# Designing a minibinder against the helical face of a chemotaxis protein

A phenylalanine stands out on this target, the lone aromatic residue in a long helical site lined mostly with aliphatic side chains. The target is a methyl-accepting chemotaxis protein from Pseudomonadaceae, and the binder is a 67-residue, two-helix minibinder.

Target sequence: LAPGDGVVQTLAGESQQIGSVLDVIRSIAEQTNLLALNAAIEAARAGEAGRGFAVVADEVRSLAQRTRSATDEIVAIVGSLGDSSVQAQSSMSGASEQAHTLEQDTQAVIEALGALDESLQGVHAMAFQIAAAAEQQAATTQEVNQHMHRLSDMTVENRKTAAHTRDCGEHLRRVAGSQEELVAQFKL

Starting binder: DDKKEIIERLKKLLEEIDALIEKLKKLKKKSKKNGDDKIISELIEILIIALEIQKRAIESLLRMFMN

Co-folded model of the target and the binder:
Amino acid sequence: LAPGDGVVQTLAGESQQIGSVLDVIRSIAEQTNLLALNAAIEAARAGEAGRGFAVVADEVRSLAQRTRSATDEIVAIVGSLGDSSVQAQSSMSGASEQAHTLEQDTQAVIEALGALDESLQGVHAMAFQIAAAAEQQAATTQEVNQHMHRLSDMTVENRKTAAHTRDCGEHLRRVAGSQEELVAQFKL
Amino acid sequence: DDKKEIIERLKKLLEEIDALIEKLKKLKKKSKKNGDDKIISELIEILIIALEIQKRAIESLLRMFMN
Repeated sequence: LAPGDGVVQTLAGESQQIGSVLDVIRSIAEQTNLLALNAAIEAARAGEAGRGFAVVADEVRSLAQRTRSATDEIVAIVGSLGDSSVQAQSSMSGASEQAHTLEQDTQAVIEALGALDESLQGVHAMAFQIAAAAEQQAATTQEVNQHMHRLSDMTVENRKTAAHTRDCGEHLRRVAGSQEELVAQFKL
Repeated sequence: DDKKEIIERLKKLLEEIDALIEKLKKLKKKSKKNGDDKIISELIEILIIALEIQKRAIESLLRMFMN
């Protein structure tokens, strides 16, 4: 944005140069107006010999007055251009400030991306810990399955033991019955 | 458009100046042939010089607007 500032400074310098030349033109026009007036007076004093000169002297005076008027109008126009240059400089200064802010914002983004990278490395480390925990859960699930298999075997074995106990009970009942019959034979 | 108007005005002033210088040169030439008043001849020469100086200043201003 420095080249933009240089262009605006050049326009301001050119406006000052134009103003200086306009002052010179106005001064010369004022002097020419007075010279033409003096020439018209001397032409009148010369009578017939000065008639052609008097006409041209009056034309020179008229030109001097129009030149001064035109110079005044150009001064106003140059002033308006100067105001436009000031507005352009203000806009460029604002753009320069915005560029500076953008540079600062960009640095803040770079720092935030660094912090995000650190957070992602932490997430990656936690993902490894989760994977290890999942492997341990799979091993524990397999062990629980083995325990369930052993419980099933124990239930089958308990049923066999219960059936054996029932059979023993029926056998004892028969033996007790035979003992009652034997005792009854001795009485009576 | 303002710049173009300024250029046009300056060019018209230069044309008028050239026309007046030419008229004054013709009057100077007639004055020498007729032996007219020395004062009038000197005033003609002074007006020509003043107009030529004005012409140079306006030409300088015109060049500033055209570039």

Every binding outcome here is computed from predicted structures, so neither the outcomes nor the structures are measurements.

In the starting design, our first lead, binder residues L24, L27, I40, L43, I44 and L47 surround that phenylalanine, the target's F53. Each step changes the current lead and is compared with it.

## Step 1: L27Y/I44F/Q54F

According to the structural model, L27Y/I44F/Q54F decreases binding. The binder's L27 and I44 lie against target F53, and its Q54 against target I28. Aromatic rings may crowd these spots, but the variant has no reliable pose to confirm that.

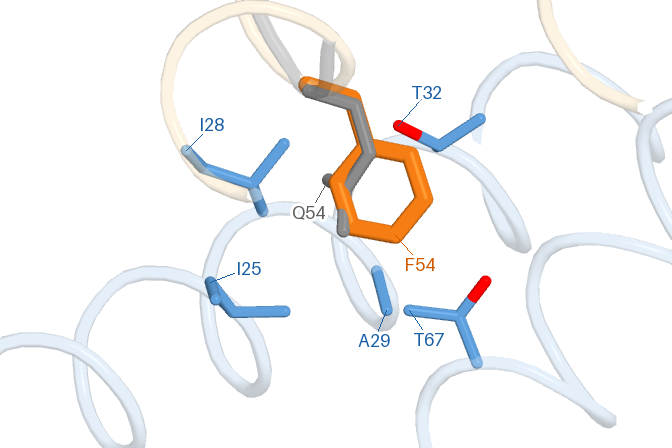
Q54F overlaid on the earlier pose near target I28, A29 and T32, with the old side chain gray, the new one orange and target residues blue. Here and below, any dashes link polar atoms that lie close in one sampled model; some don't hold up in repeat predictions, and the text doesn't count them.

## Step 2: D36M/L43V/I58M

The D36M/L43V/I58M variant is predicted to perform worse than the current lead. Originally, binder D36 grazes target A49, L43 meets target E42 and F53, and I58 meets target I25. Valine's weak helix preference could contribute, though the changes cannot be separated.

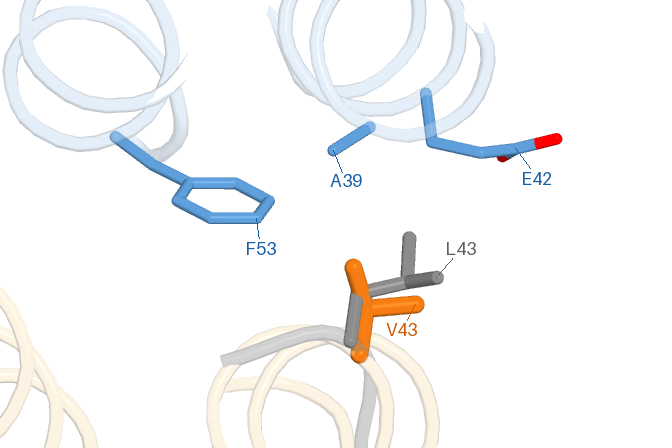
L43V overlaid on the earlier pose, beside target A39, E42 and F53.

## Step 3: A50S

According to the prediction, A50S binds better than the current lead, and it is carried forward. The alanine only brushes target I28, T32 and L35, whereas serine hydrogen-bonds to T32. Binder L13 also gains contact with target T67. The likely benefit is a small polar partner for a hydroxyl in otherwise greasy surroundings.

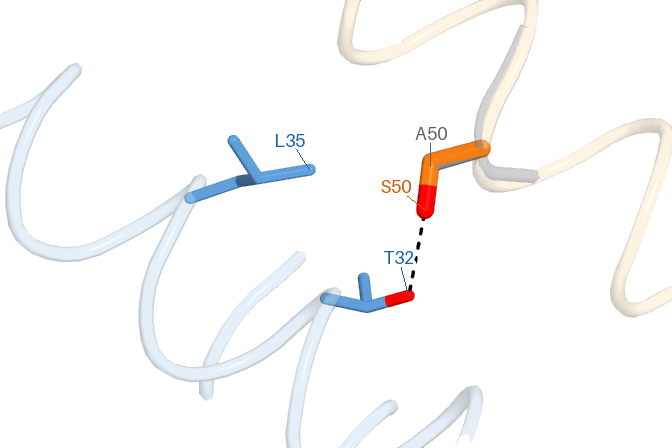
A50S beside target T32 and L35, with the old binder overlaid on the new pose.

## Step 4: R9W/F65I

The R9W/F65I variant may well bind far less tightly than the current lead. Binder R9 forms a salt bridge with target E73, which tryptophan cannot replace. Binder F65 rests on target I18 and I74, and the smaller isoleucine may not reach both.

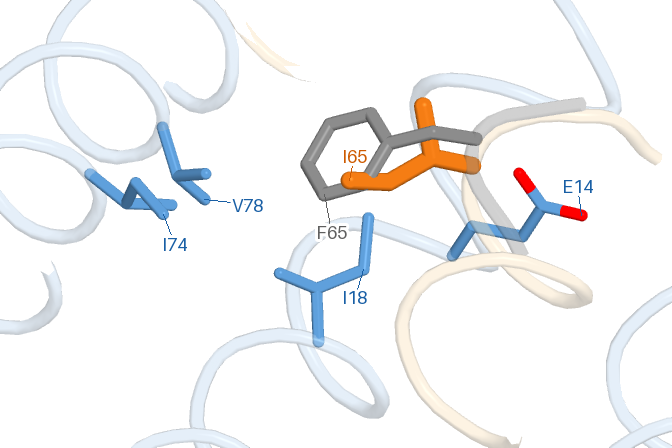
F65I overlaid on the earlier pose, near target I18, I74 and V78.

## Step 5: L20F/L51M

If the binder takes on L20F/L51M, its engagement will likely be severely impaired. Both leucines touch target V60, and L20 also meets target E59 and L63. No dependable pose emerges, perhaps because this central patch cannot accommodate a rigid ring and a longer chain together.

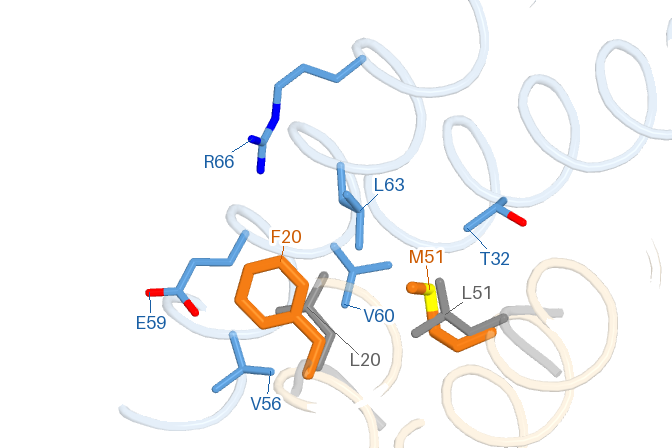
L20F/L51M around target E59, V60 and L63.

## Step 6: I49M/Q54W

In the model, I49M/Q54W decreases binding. Binder I49 has no steady target contact, so suspicion falls on fitting tryptophan where glutamine meets target I28. That echoes step 1, although neither step isolates position 54.

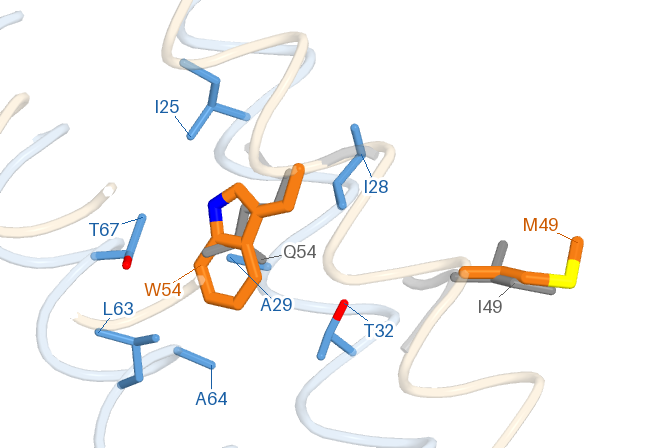
I49M/Q54W with target I25, I28, A29 and T32.

## Step 7: L20A/L43A/I46D

The L20A/L43A/I46D variant is expected to perform worse than the current lead. It trims the binder's L20 over target E59, V60 and L63, and its L43 over target E42 and F53. It also puts a charge where I46 meets target L35 and L116. The combined loss of hydrophobic surface may be too much, but no single change can be blamed.

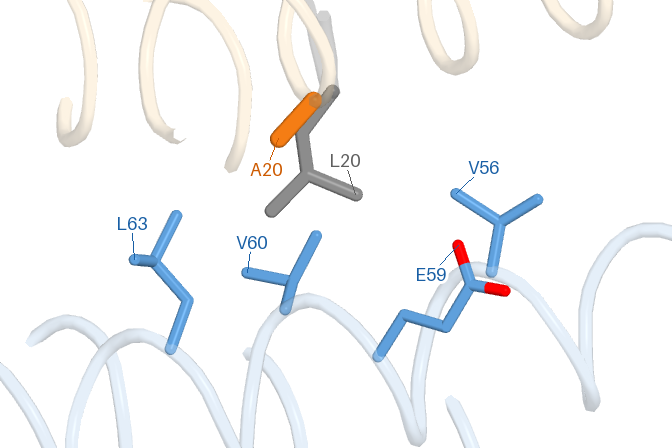
L20A facing target V56, E59, V60 and L63.

## Step 8: L27E/L43A

According to the prediction, L27E/L43A binds far better than the current lead, so both changes join A50S. Binder E27 keeps leucine's contact with target G52 and F53, gives up V56, and adds a hydrogen bond to the F53 backbone. Binder A43 still touches target F53 but no longer E42.

Meanwhile, binder L47 gains contact with the target's A39 and A57. My reading is that alanine lets the helix settle closer while glutamate secures the edge, though the credit belongs to the pair.

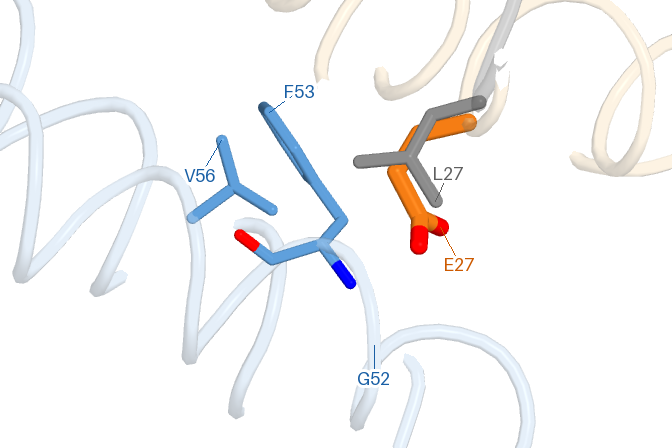
L27E beside target G52, F53 and V56.

## Step 9: E27M/I46T

The E27M/I46T variant may well bind much less tightly than the current lead. Methionine cannot reproduce glutamate's hydrogen bond to the target F53 backbone, and threonine suits a helix rather poorly where I46 meets target L35. Without a trustworthy pose, both explanations are tentative.

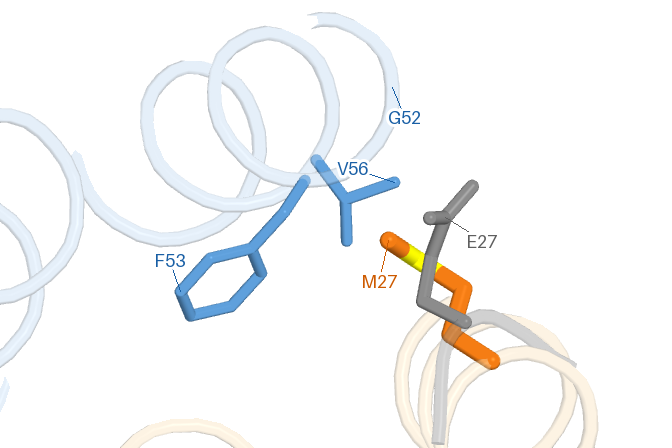
E27M beside target G52, F53 and V56.

## Step 10: L47P

With L47P, engagement will likely be badly impaired. Binder L47 nestles among the target's L35, A36, A39, F53, A57 and V60. Proline lacks both that reach and the backbone NH a helix needs, so packing and helix geometry probably suffer together.

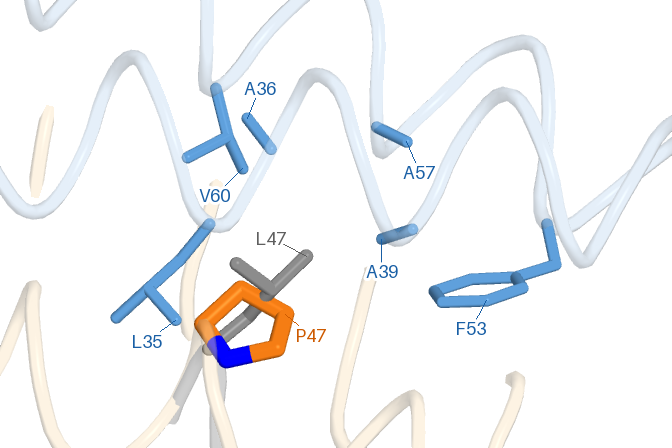
L47P overlaid on the earlier pose, among target L35, A36, A39 and F53.

## Step 11: E27A/L61F

According to the structural model, E27A/L61F sharply decreases binding. Binder A27 loses steady target contact, hydrogen bond included. Binder F61 keeps target V21, L22 and I25 and adds I18, yet the binder's L13, L47 and Q54 lose target T67, A57 and A29, respectively. An extra local contact apparently cannot offset loosening along the interface.

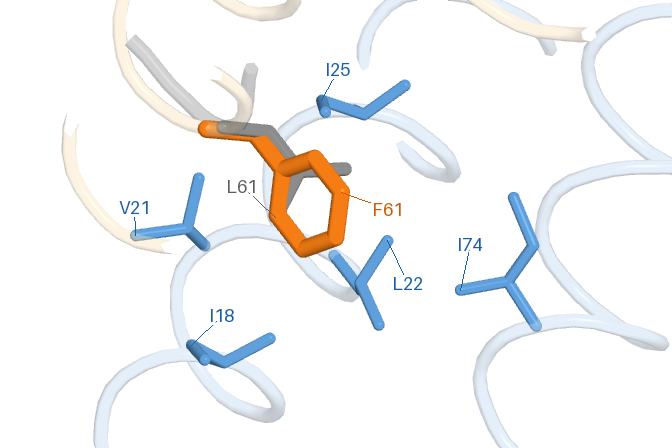
L61F among target I18, V21, L22 and I25.

## Step 12: I46P/L61Y

The I46P/L61Y variant is computed to perform far worse than the current lead. Proline probably distorts the binder helix beside target L35, while tyrosine brings bulk and a hydroxyl to the nonpolar patch of target V21, L22 and I25.

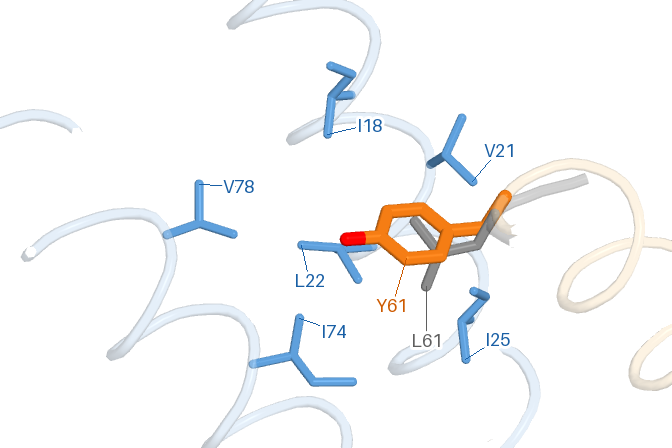
L61Y near target V21, L22, I25 and I74.

## Step 13: R9N/L24Y/L51W

The prediction has R9N/L24Y/L51W binding far worse than the current lead. Asparagine removes the charge paired with target E73. Large rings replace binder L24, against target F53 and V56, and binder L51, against target V60. Crowding is plausible, but the model cannot place this variant reliably.

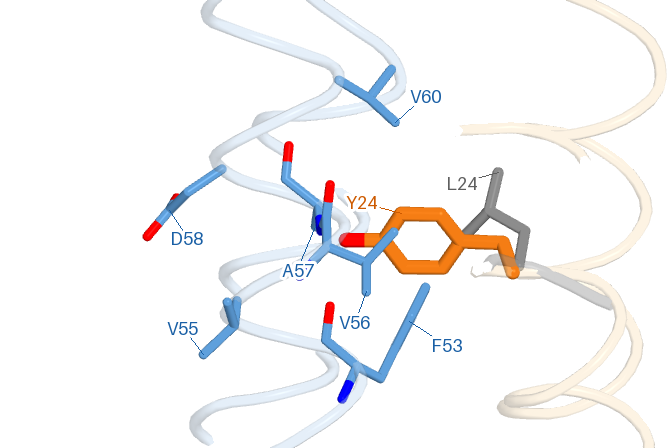
L24Y overlaid on the earlier pose, near target F53, V56 and V60.

## Step 14: E27I/I53E/Q54G

The E27I/I53E/Q54G variant may well bind far less tightly. In the current lead, binder Q54 hydrogen-bonds to the backbone of target I25 and A29, as binder E27 does to target F53. Glycine and isoleucine cannot supply those side-chain bonds, and I53E puts a charge beside the target's hydrophobic I28.

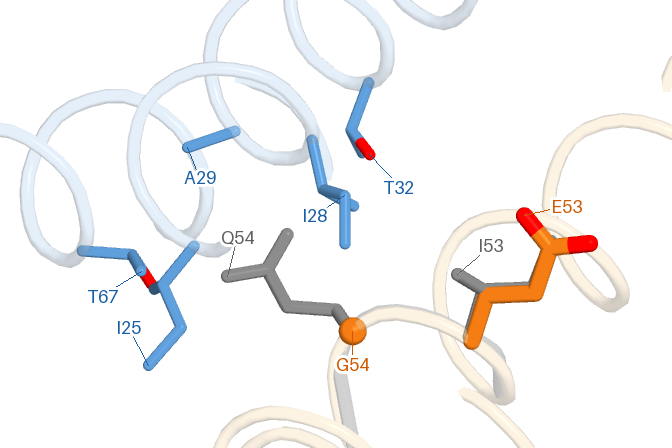
I53E/Q54G overlaid on the earlier pose, near target I25, I28 and A29.

## Step 15: K23W

If the binder takes on K23W, its engagement will likely be greatly weakened. Lysine does double duty here, laying its hydrocarbon stem on target V56 and pairing its charge with target E59. Tryptophan forfeits the salt bridge and may fit poorly too.

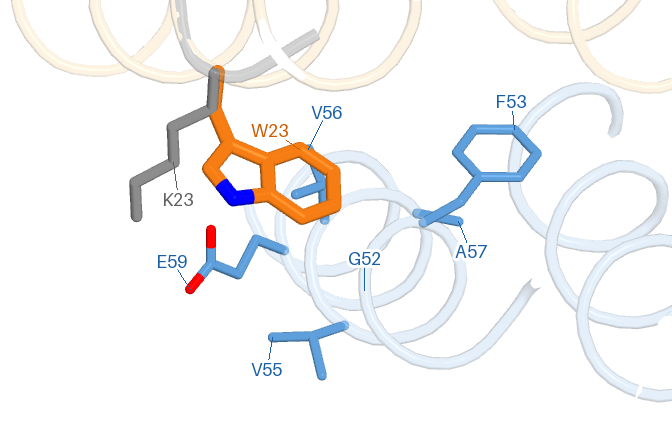
K23W overlaid on the earlier pose, near target V56 and E59.

## Step 16: E16D/A43G/M64Q

In the model, E16D/A43G/M64Q greatly decreases binding. Binder D16 keeps the salt bridge to target R66 but loses target L63. Binder G43 now only grazes target F53, and Q64 merely skims target Q17, I18 and V21, where methionine packed. Binder Q54 also loses its packing against target A29. Keeping the charge pair seems insufficient when packing thins so widely.

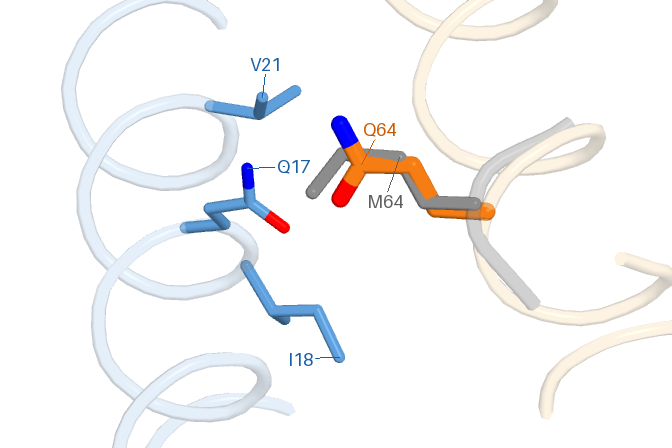
M64Q beside target Q17, I18 and V21.

## Step 17: L13F/Q54R

The L13F/Q54R variant is predicted to perform far worse than the current lead. Phenylalanine adds bulk where binder L13 meets target T67. Arginine can donate hydrogen bonds, but may be too long to copy glutamine's fit along target I25, I28 and A29.

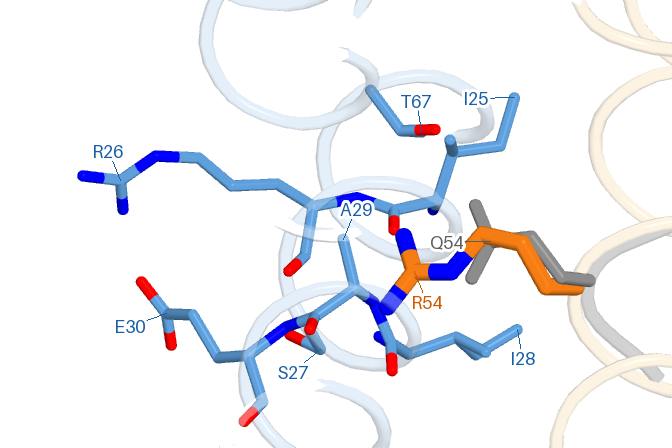
Q54R overlaid on the earlier pose, near target I25, I28 and A29.

## Step 18: D1S/I44A/I46D

According to the prediction, D1S/I44A/I46D binds better than the current lead, and all three changes are kept. Binder position 1 has no steady target contact before or after. Binder A44 still meets target F53, while D46 only brushes target L35, where isoleucine packed. Binder A43 gains target A39, and L47 loses target A57.

These contacts do not clearly explain the gain, although a smaller neighbor may ease the fit around F53. Since L43A and I46D have now each appeared in an improvement, L20A becomes the main suspect in step 7.

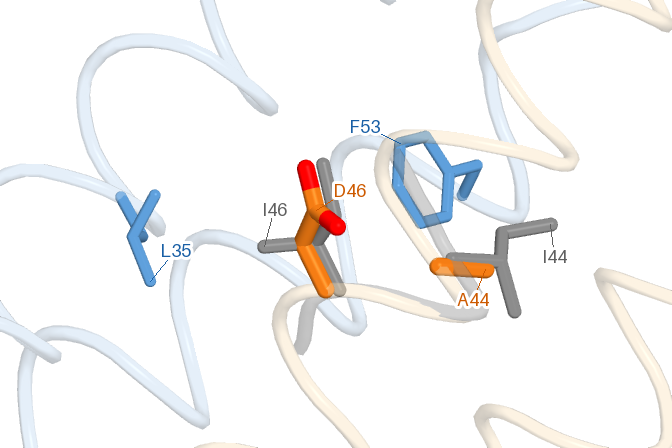
I44A/I46D with target L35 and F53.

## The resulting design

The best design overall carries D1S/L27E/L43A/I44A/I46D/A50S. It has a confidently modelled interface and is predicted to bind far better than the start.

Final sequence: SDKKEIIERLKKLLEEIDALIEKLKKEKKKSKKNGDDKIISEAAEDLIISLEIQKRAIESLLRMFMN

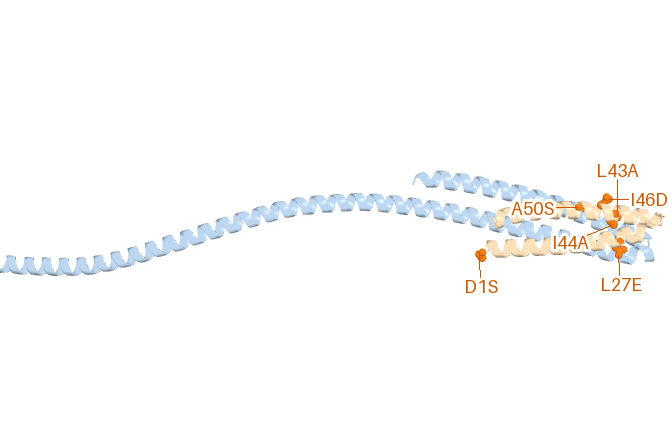
The whole final complex, with the target pale blue, the binder pale orange and side chains that differ from the start as orange spheres.

## What this target wants

The predictions favor a long, mostly aliphatic stripe on the binder. Its L20 and L51 cover target V60, its L24 and L47 flank target F53, and its L61, M64 and F65 cover the patch around target I18 and V21. Near F53, alanine suffices at binder positions 43 and 44.

They also favor polar side chains with specific partners: binder S50 for target T32, E27 and Q54 for the target backbone, and R9, E16 and K23 for target E73, R66 and E59, respectively. Single changes support S50, L47 and K23, while the rest is inferred from contacts and combined changes.

The modelled results argue against new aromatic rings in the interface, proline or glycine in the contact helices, and changes that remove those hydrogen bonds or salt bridges.